A tyrosine on one of the target's helices, with a valine and a serine close by, stood out in a site otherwise rich in acidic side chains. The target was an archease from Flavobacteriaceae, and the starting design was a 68-residue helical minibinder.

Target sequence: MNIRFLAHTADVRMELEGKSLQELYTLAVKGMGEILKKDFCTQSNNFSKNVTVDIHASDYTNLLIDFLSDVLSISYVEKAIFCSVHILEFSEYNIKAEIKGSDVKMFDEEIKAVTYHEANVYKDKEDQIWKTCIIFDI

Starting binder: DRERELLREIYEYFRANPRASEEEVEAVYEKYKGELPELAAEVEEALERGRRLKPSIMAYVSRRLAEQ

Predicted starting complex, target first:
Amino acid sequence: MNIRFLAHTADVRMELEGKSLQELYTLAVKGMGEILKKDFCTQSNNFSKNVTVDIHASDYTNLLIDFLSDVLSISYVEKAIFCSVHILEFSEYNIKAEIKGSDVKMFDEEIKAVTYHEANVYKDKEDQIWKTCIIFDI
Amino acid sequence: DRERELLREIYEYFRANPRASEEEVEAVYEKYKGELPELAAEVEEALERGRRLKPSIMAYVSRRLAEQ
């Protein structure tokens, strides 16, 4: 009989709603930033970092996950947290956007992955609001 | 050092080629995985969990580049 102890990682669930898909995507970037460092975007008003991202995917759900994953990668390499999204192109199959943010000394959390687990971007029929739940692997 | 140069090359490639096809992403992975065994291990684990190749490469690359 063999005994194994496996590492346990916490997941963070981010639930969002927006009046439009563009708002939903913007709030997703801000929410991811809040995980990386609490209150960073509310305490910062000097967004000196500006990066363009250009993502293609098969649907709005995969597009959101891939968009957040790209922003996360850039956050690590630039040592920055992005708080603002200015969308240049947007469809079910692509997003091209300018993201703006500021340098950070240290992240509060390390996000290992933006997961596809149970992800679904949808418009709620009752209130006509766009909704999603994104699970981050910490 | 050499490892950091390779990680930067991968990152810069995908920044310059945001529309790289799946075939092009696979080619980059095959080109670098031999010299970056830890990247290969992390990506293979991610693929077994149902994650996609490019995001898995970039998740590893970006985290390692952030370390100082």
């Amino acid at each position: 009989m063999n005994i194994r102890f496996l590492a346990h990682t916490a997941d963070v669930r981010m639930e969002l709603e927006g009046k439009s898909l563009q708002e939903l995507y913007t709030l997703a970037v801000k929410g991811m930033g809040e995980i990386l460092k609490k209150d960073f975007c509310t305490q910062s008003n000097n967004f000196s970092k500006n990066v363009t991202v250009d993502i293609h995917a098969s649907d709005y759900t995969n597009l959101l996950i891939d968009f957040l994953s790209d922003v996360l990668s850039i956050s690590y390499v630039e040592k920055a947290i992005f708080c603002s999204v200015h969308i240049l192109e947007f469809s079910e199959y692509n997003i091209k956007a300018e993201i703006k943010g500021s340098d950070v000394k240290m992240f509060d959390e390390e996000i290992k992955a933006v997961t596809y687990h149970e992800a679904n971007v949808y418009k709620d029929k009752e209130d006509q609001i766009w909704k999603t739940c994104i699970i981050f692997d910490i | 050092d050499r490892e950091r140069e390779l990680l930067r090359e991968i990152y810069e490639y995908f920044r310059a080629n945001p529309r790289a096809s799946e075939e092009e992403v696979e080619a980059v992975y095959e080109k670098y995985k031999g010299e970056l065994p830890e990247l290969a291990a992390e990506v293979e684990e991610a693929l077994e969990r149902g994650r996609r190749l490019k995001p898995s490469i970039m998740a590893y690359v970006s985290r390692r580049l952030a370390e100082q």

All structures and binding changes here were computed, and none was measured. Each mutant of the binder was built on and compared with the template, the best design up to that point.

Arg63Asn replaced an arginine in the binder's fourth helix that lay against target Tyr76, formed a salt bridge with Glu110 and hydrogen-bonded to the backbone of Lys112. Predicted affinity decreased relative to the template. Asparagine held no steady contact, and binder Ser62 lost touch with Tyr76. A new salt bridge from binder Arg19 to target Glu89 evidently did not make up for the missing reach and charge.

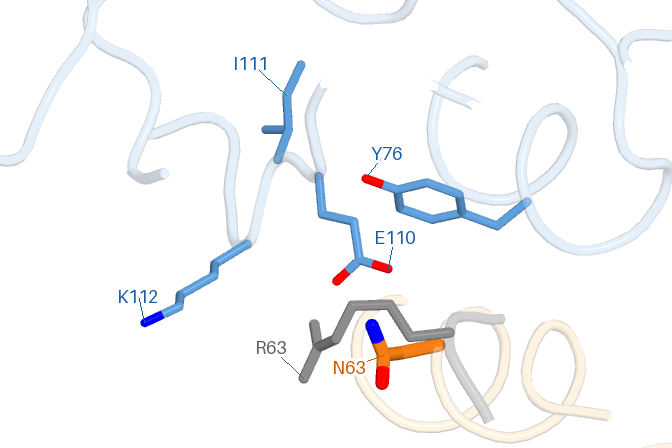
Arg63Asn near target Tyr76, Glu110 and Lys112, with the old side chain in gray, the new one in orange and target residues in blue. Each close-up shows one of several predicted models, with close polar atoms joined by dashes; the text goes by what most predictions agree on, which may be fewer bonds.

Arg15Pro + Arg52Asn changed two arginines. In the first helix, Arg15 had bonded to the target's Thr52 backbone, paired with Asp70 and rested on Ile74, while Arg52, in a loop, had engaged target Asn62, Asp66 and Tyr116. The combination was predicted to be severely detrimental to binding. The mutant could not be placed reliably on the target. Lost salt bridges or a proline-distorted helix could each have been responsible.

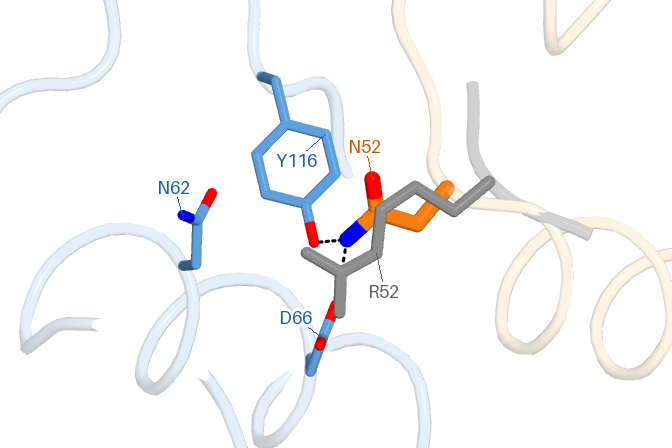
Arg52Asn beside target Asn62, Asp66 and Tyr116.

Pro55Arg altered a fourth-helix residue that only grazed target Asp66, Ser69 and Tyr116. It was predicted to make a better binder than the template, and was carried forward. The arginine lay against Asp66 and Ser69 and formed a salt bridge with Asp66. Bringing positive charge to this acidic helix apparently outweighed the loss of binder Arg49's bridge to target Asp137.

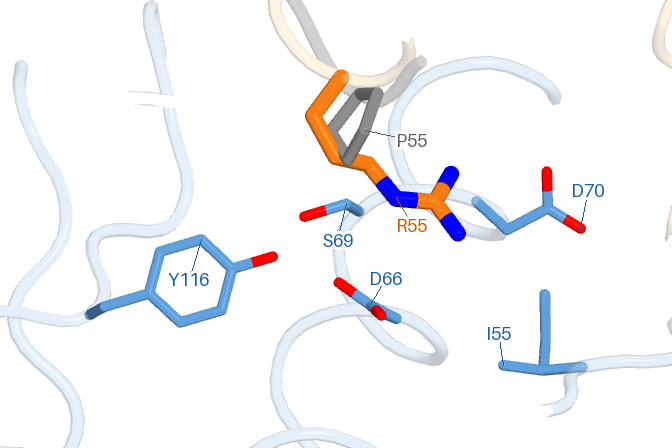
Pro55Arg with target Asp66, Ser69, Asp70 and Tyr116.

Tyr11Arg + Arg55His exchanged that new arginine along with a first-helix tyrosine that rested on target Val77. The modelled interface was likely far worse than the template's, and no dependable binding arrangement emerged. Histidine is short and mostly uncharged, a poor substitute beside target Asp66, and arginine is an awkward partner for valine, but the two effects could not be separated.

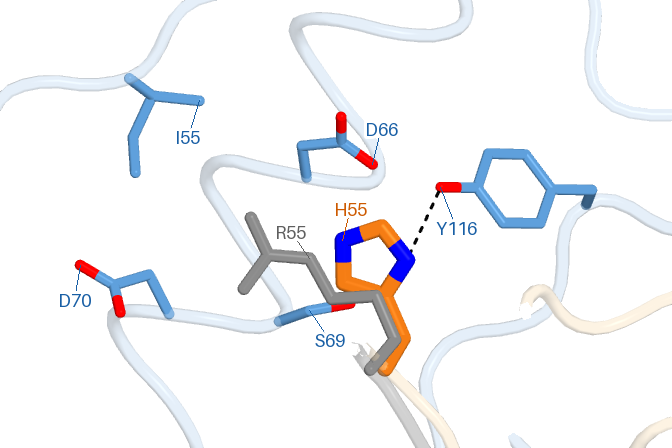
Arg55His with target Asp66, Ser69 and Asp70.

Tyr11Phe + Arg51Glu removed the hydroxyl from the ring on target Val77 and reversed the charge of a loop arginine paired with target Asp137. This mutant was predicted to underperform the template. Phe11 kept Val77 and added Ser73, while Glu51 met Thr115 and the backbone of Tyr116. Binder Arg55 and Arg63 picked up contacts, but Arg52 left Tyr116. An acid near Asp137 may have been unfavorable, though neither mutation was tested alone.

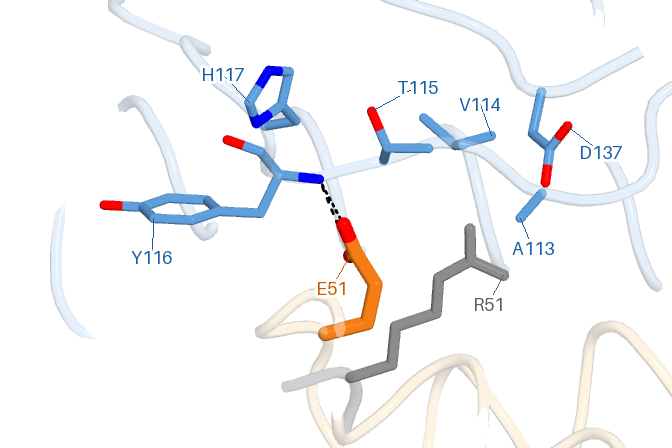
Arg51Glu among target Thr115, Tyr116 and Asp137.

Arg8Asn + Ala59Ser changed two residues at the fringe of the interface: Arg8 brushed target Val77, and Ala59 brushed target Lys112. Computed affinity increased, and the pair entered the template. Asn8 had no lasting contact, whereas Ser59 hydrogen-bonded to the Lys112 backbone. A small hydroxyl satisfying an exposed backbone group was a plausible explanation, although a contribution from Asn8 could not be excluded.

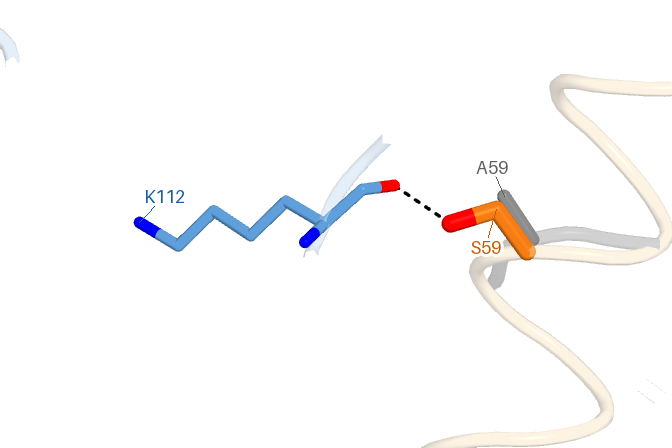
Ala59Ser next to target Lys112.

Arg51His acted on the loop arginine, which now lay against target Ala113 and Asp137 and still bridged to the latter. For predicted binding the mutation was roughly neutral, and the template was kept. Histidine touched Thr115 instead, which suggested that this salt bridge was replaceable.

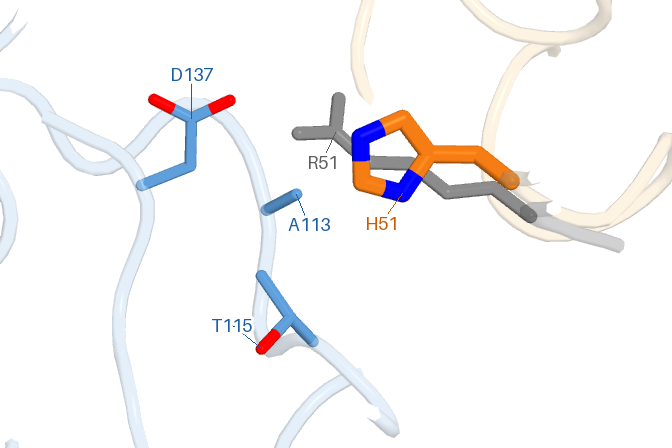
Arg51His with target Ala113, Thr115 and Asp137.

Arg19Phe + Arg51Thr changed the same residue together with another loop arginine, which paired with target Asp54 and leaned on His56. Against the template, the pair was predicted to leave a much poorer binder. Phe19 touched both target residues without the salt bridge, and Thr51 only skimmed Ala113, Val114 and Tyr116. Since histidine had been tolerated at position 51, the cost may have come from Phe19, from threonine's sparse contact, or from both.

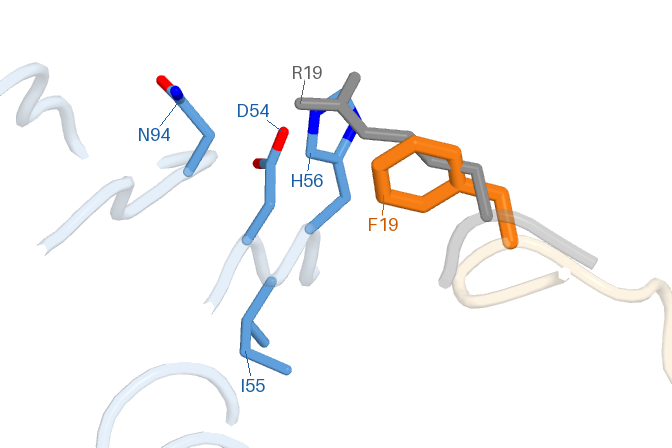
Arg19Phe beside target Asp54 and His56.

Ala66Met lengthened a fourth-helix side chain that sat against target Tyr76. The modelled interface was likely better than the template's, so the methionine was retained. It kept Tyr76 and extended to Phe107 and Glu110. A flexible, nonpolar chain probably filled space by the target's aromatic rings that alanine had left empty.

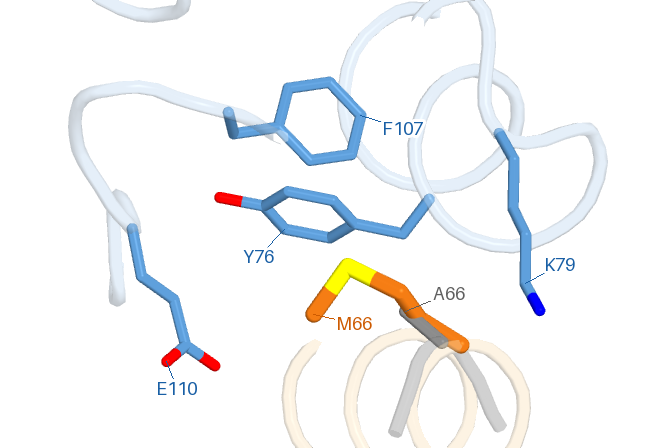
Ala66Met with target Tyr76, Phe107 and Glu110.

Leu65Tyr put a ring in place of the neighboring leucine, which rested on target Val77. The mutant was predicted to fall far short of the template. Tyrosine still touched Val77, so the contacts did not explain the drop.

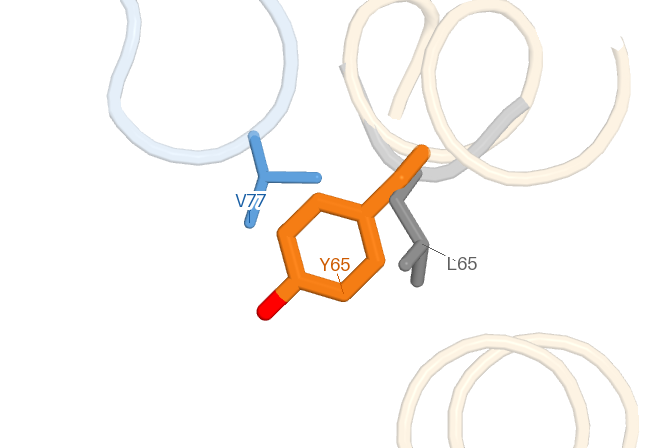
Leu65Tyr beside target Val77.

Arg15Glu reversed the charge of the arginine that engaged the target's Thr52 backbone, Asp70 and Ile74. Predicted affinity decreased sharply relative to the template. Glutamate found no stable partner, and binder Pro18 came away from target Asp54. Repulsion from Asp70 probably compounded the loss of the arginine's bonds, consistent with the earlier Arg15Pro double mutant.

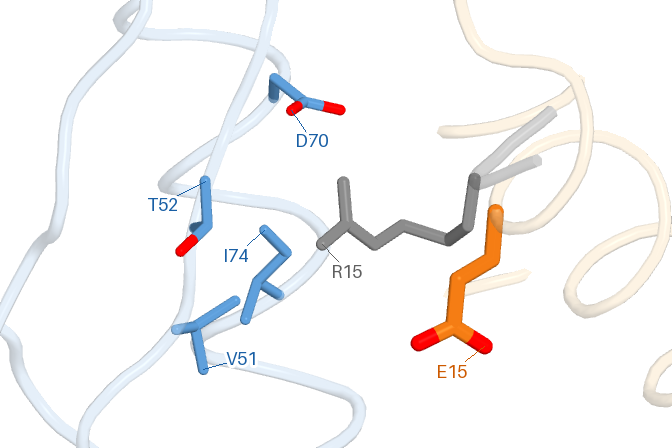
Arg15Glu near target Thr52, Asp70 and Ile74.

Met58Leu swapped a fourth-helix residue that scarcely reached target Ser73. Its computed effect on binding was about neutral, and it was not adopted. Leucine made the same glancing contact, so the interface probably depended little on which of the two was present.

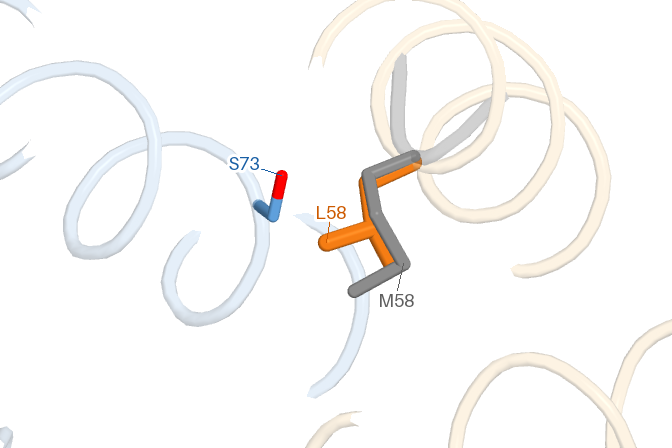
Met58Leu near target Ser73.

Ser56Ala + Glu67Arg changed a serine with no steady target contact and a glutamate lying close to the like-charged target Glu110. The pair was predicted to give a better binder and became part of the template. Ala56 also stayed clear of the target, while Arg67 formed a salt bridge with Glu110. Turning repulsion into attraction was the evident candidate, but alanine might also have steadied the helix.

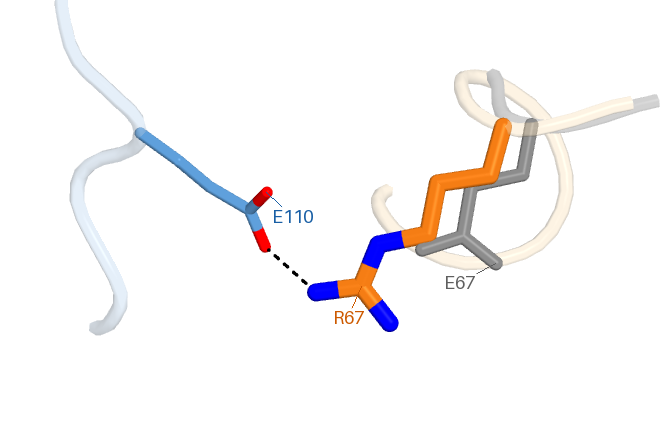
Glu67Arg beside target Glu110.

Met66Phe + Arg67Ile replaced the methionine against target Tyr76, Phe107 and Glu110 and the arginine paired with Glu110. The modelled interface was likely much worse than the template's, with no trustworthy placement of the binder. A rigid ring may not have fitted where methionine could bend, and isoleucine could not pair with an acid. Either or both could have mattered.

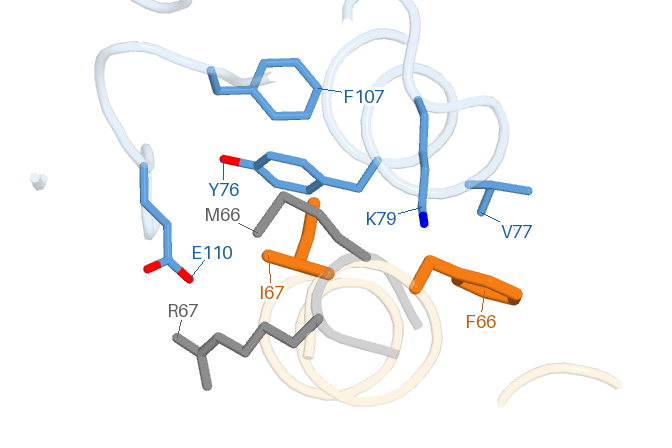
Met66Phe + Arg67Ile near target Tyr76, Phe107 and Glu110.

Ser62Tyr enlarged a fourth-helix residue nestled against target Ser73 and Tyr76. The mutant was predicted to underperform the template by a wide margin. Its position on the target became uncertain, probably because the closely apposed helices left no room for a ring.

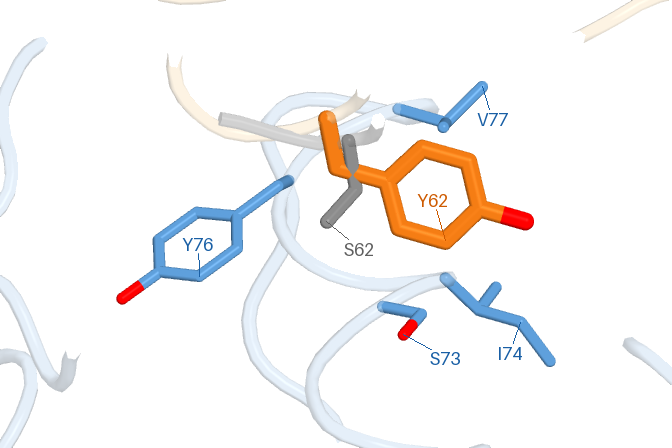
Ser62Tyr with target Ser73, Tyr76 and Val77.

Pro18Tyr replaced a loop proline that lay against target Asp54. Computed affinity decreased relative to the template. Tyrosine kept that contact and added a hydrogen bond to Asp54, so the contacts gave no reason for the loss. Proline may have helped hold the loop in shape.

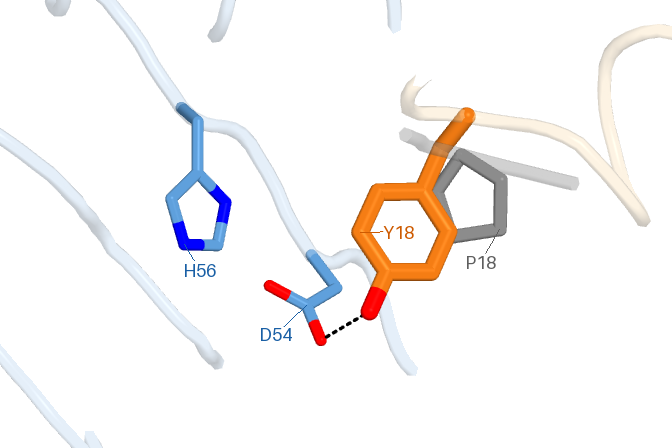
Pro18Tyr near target Asp54 and His56.

The best design overall therefore carried Arg8Asn + Pro55Arg + Ser56Ala + Ala59Ser + Ala66Met + Glu67Arg. It was predicted to bind far better than the starting design, with a confidently modelled interface.

Final binder: DRERELLNEIYEYFRANPRASEEEVEAVYEKYKGELPELAAEVEEALERGRRLKRAIMSYVSRRLMRQ

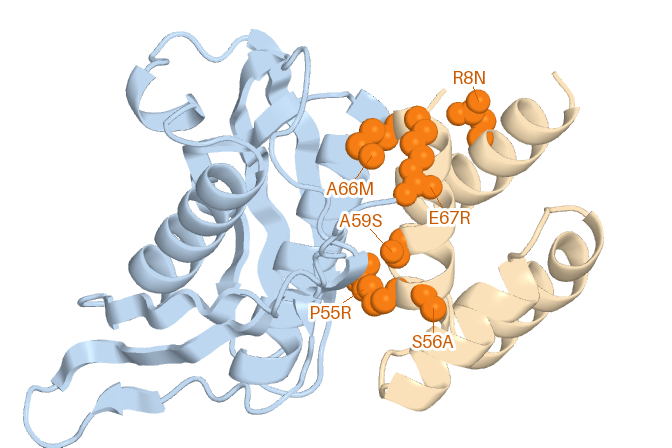
The final complex, with the target in pale blue, the binder in pale orange and side chains that differ from the start as orange spheres.

The predictions favored a binder that met this target's acids with long, positive side chains. In the final model, binder Arg15 and Arg55 paired with target Asp70, Arg52 and Arg55 with Asp66, and Arg63 and Arg67 with Glu110. Single mutations supported arginine at binder positions 15, 55 and 63 most directly, while position 51 also accepted histidine.

Around target Tyr76 and Val77, the predictions favored a close fit: a small residue at binder position 62, leucine at 65 and flexible methionine at 66, with Tyr11 retained beside Val77. Binder Ser59 offered a hydroxyl to the target's Lys112 backbone, and Pro18 and Arg19 were best left facing target Asp54 and His56. The changes to avoid were acids facing the target's acids, a shortened side chain at binder position 63, and tyrosine at 18, 62 or 65.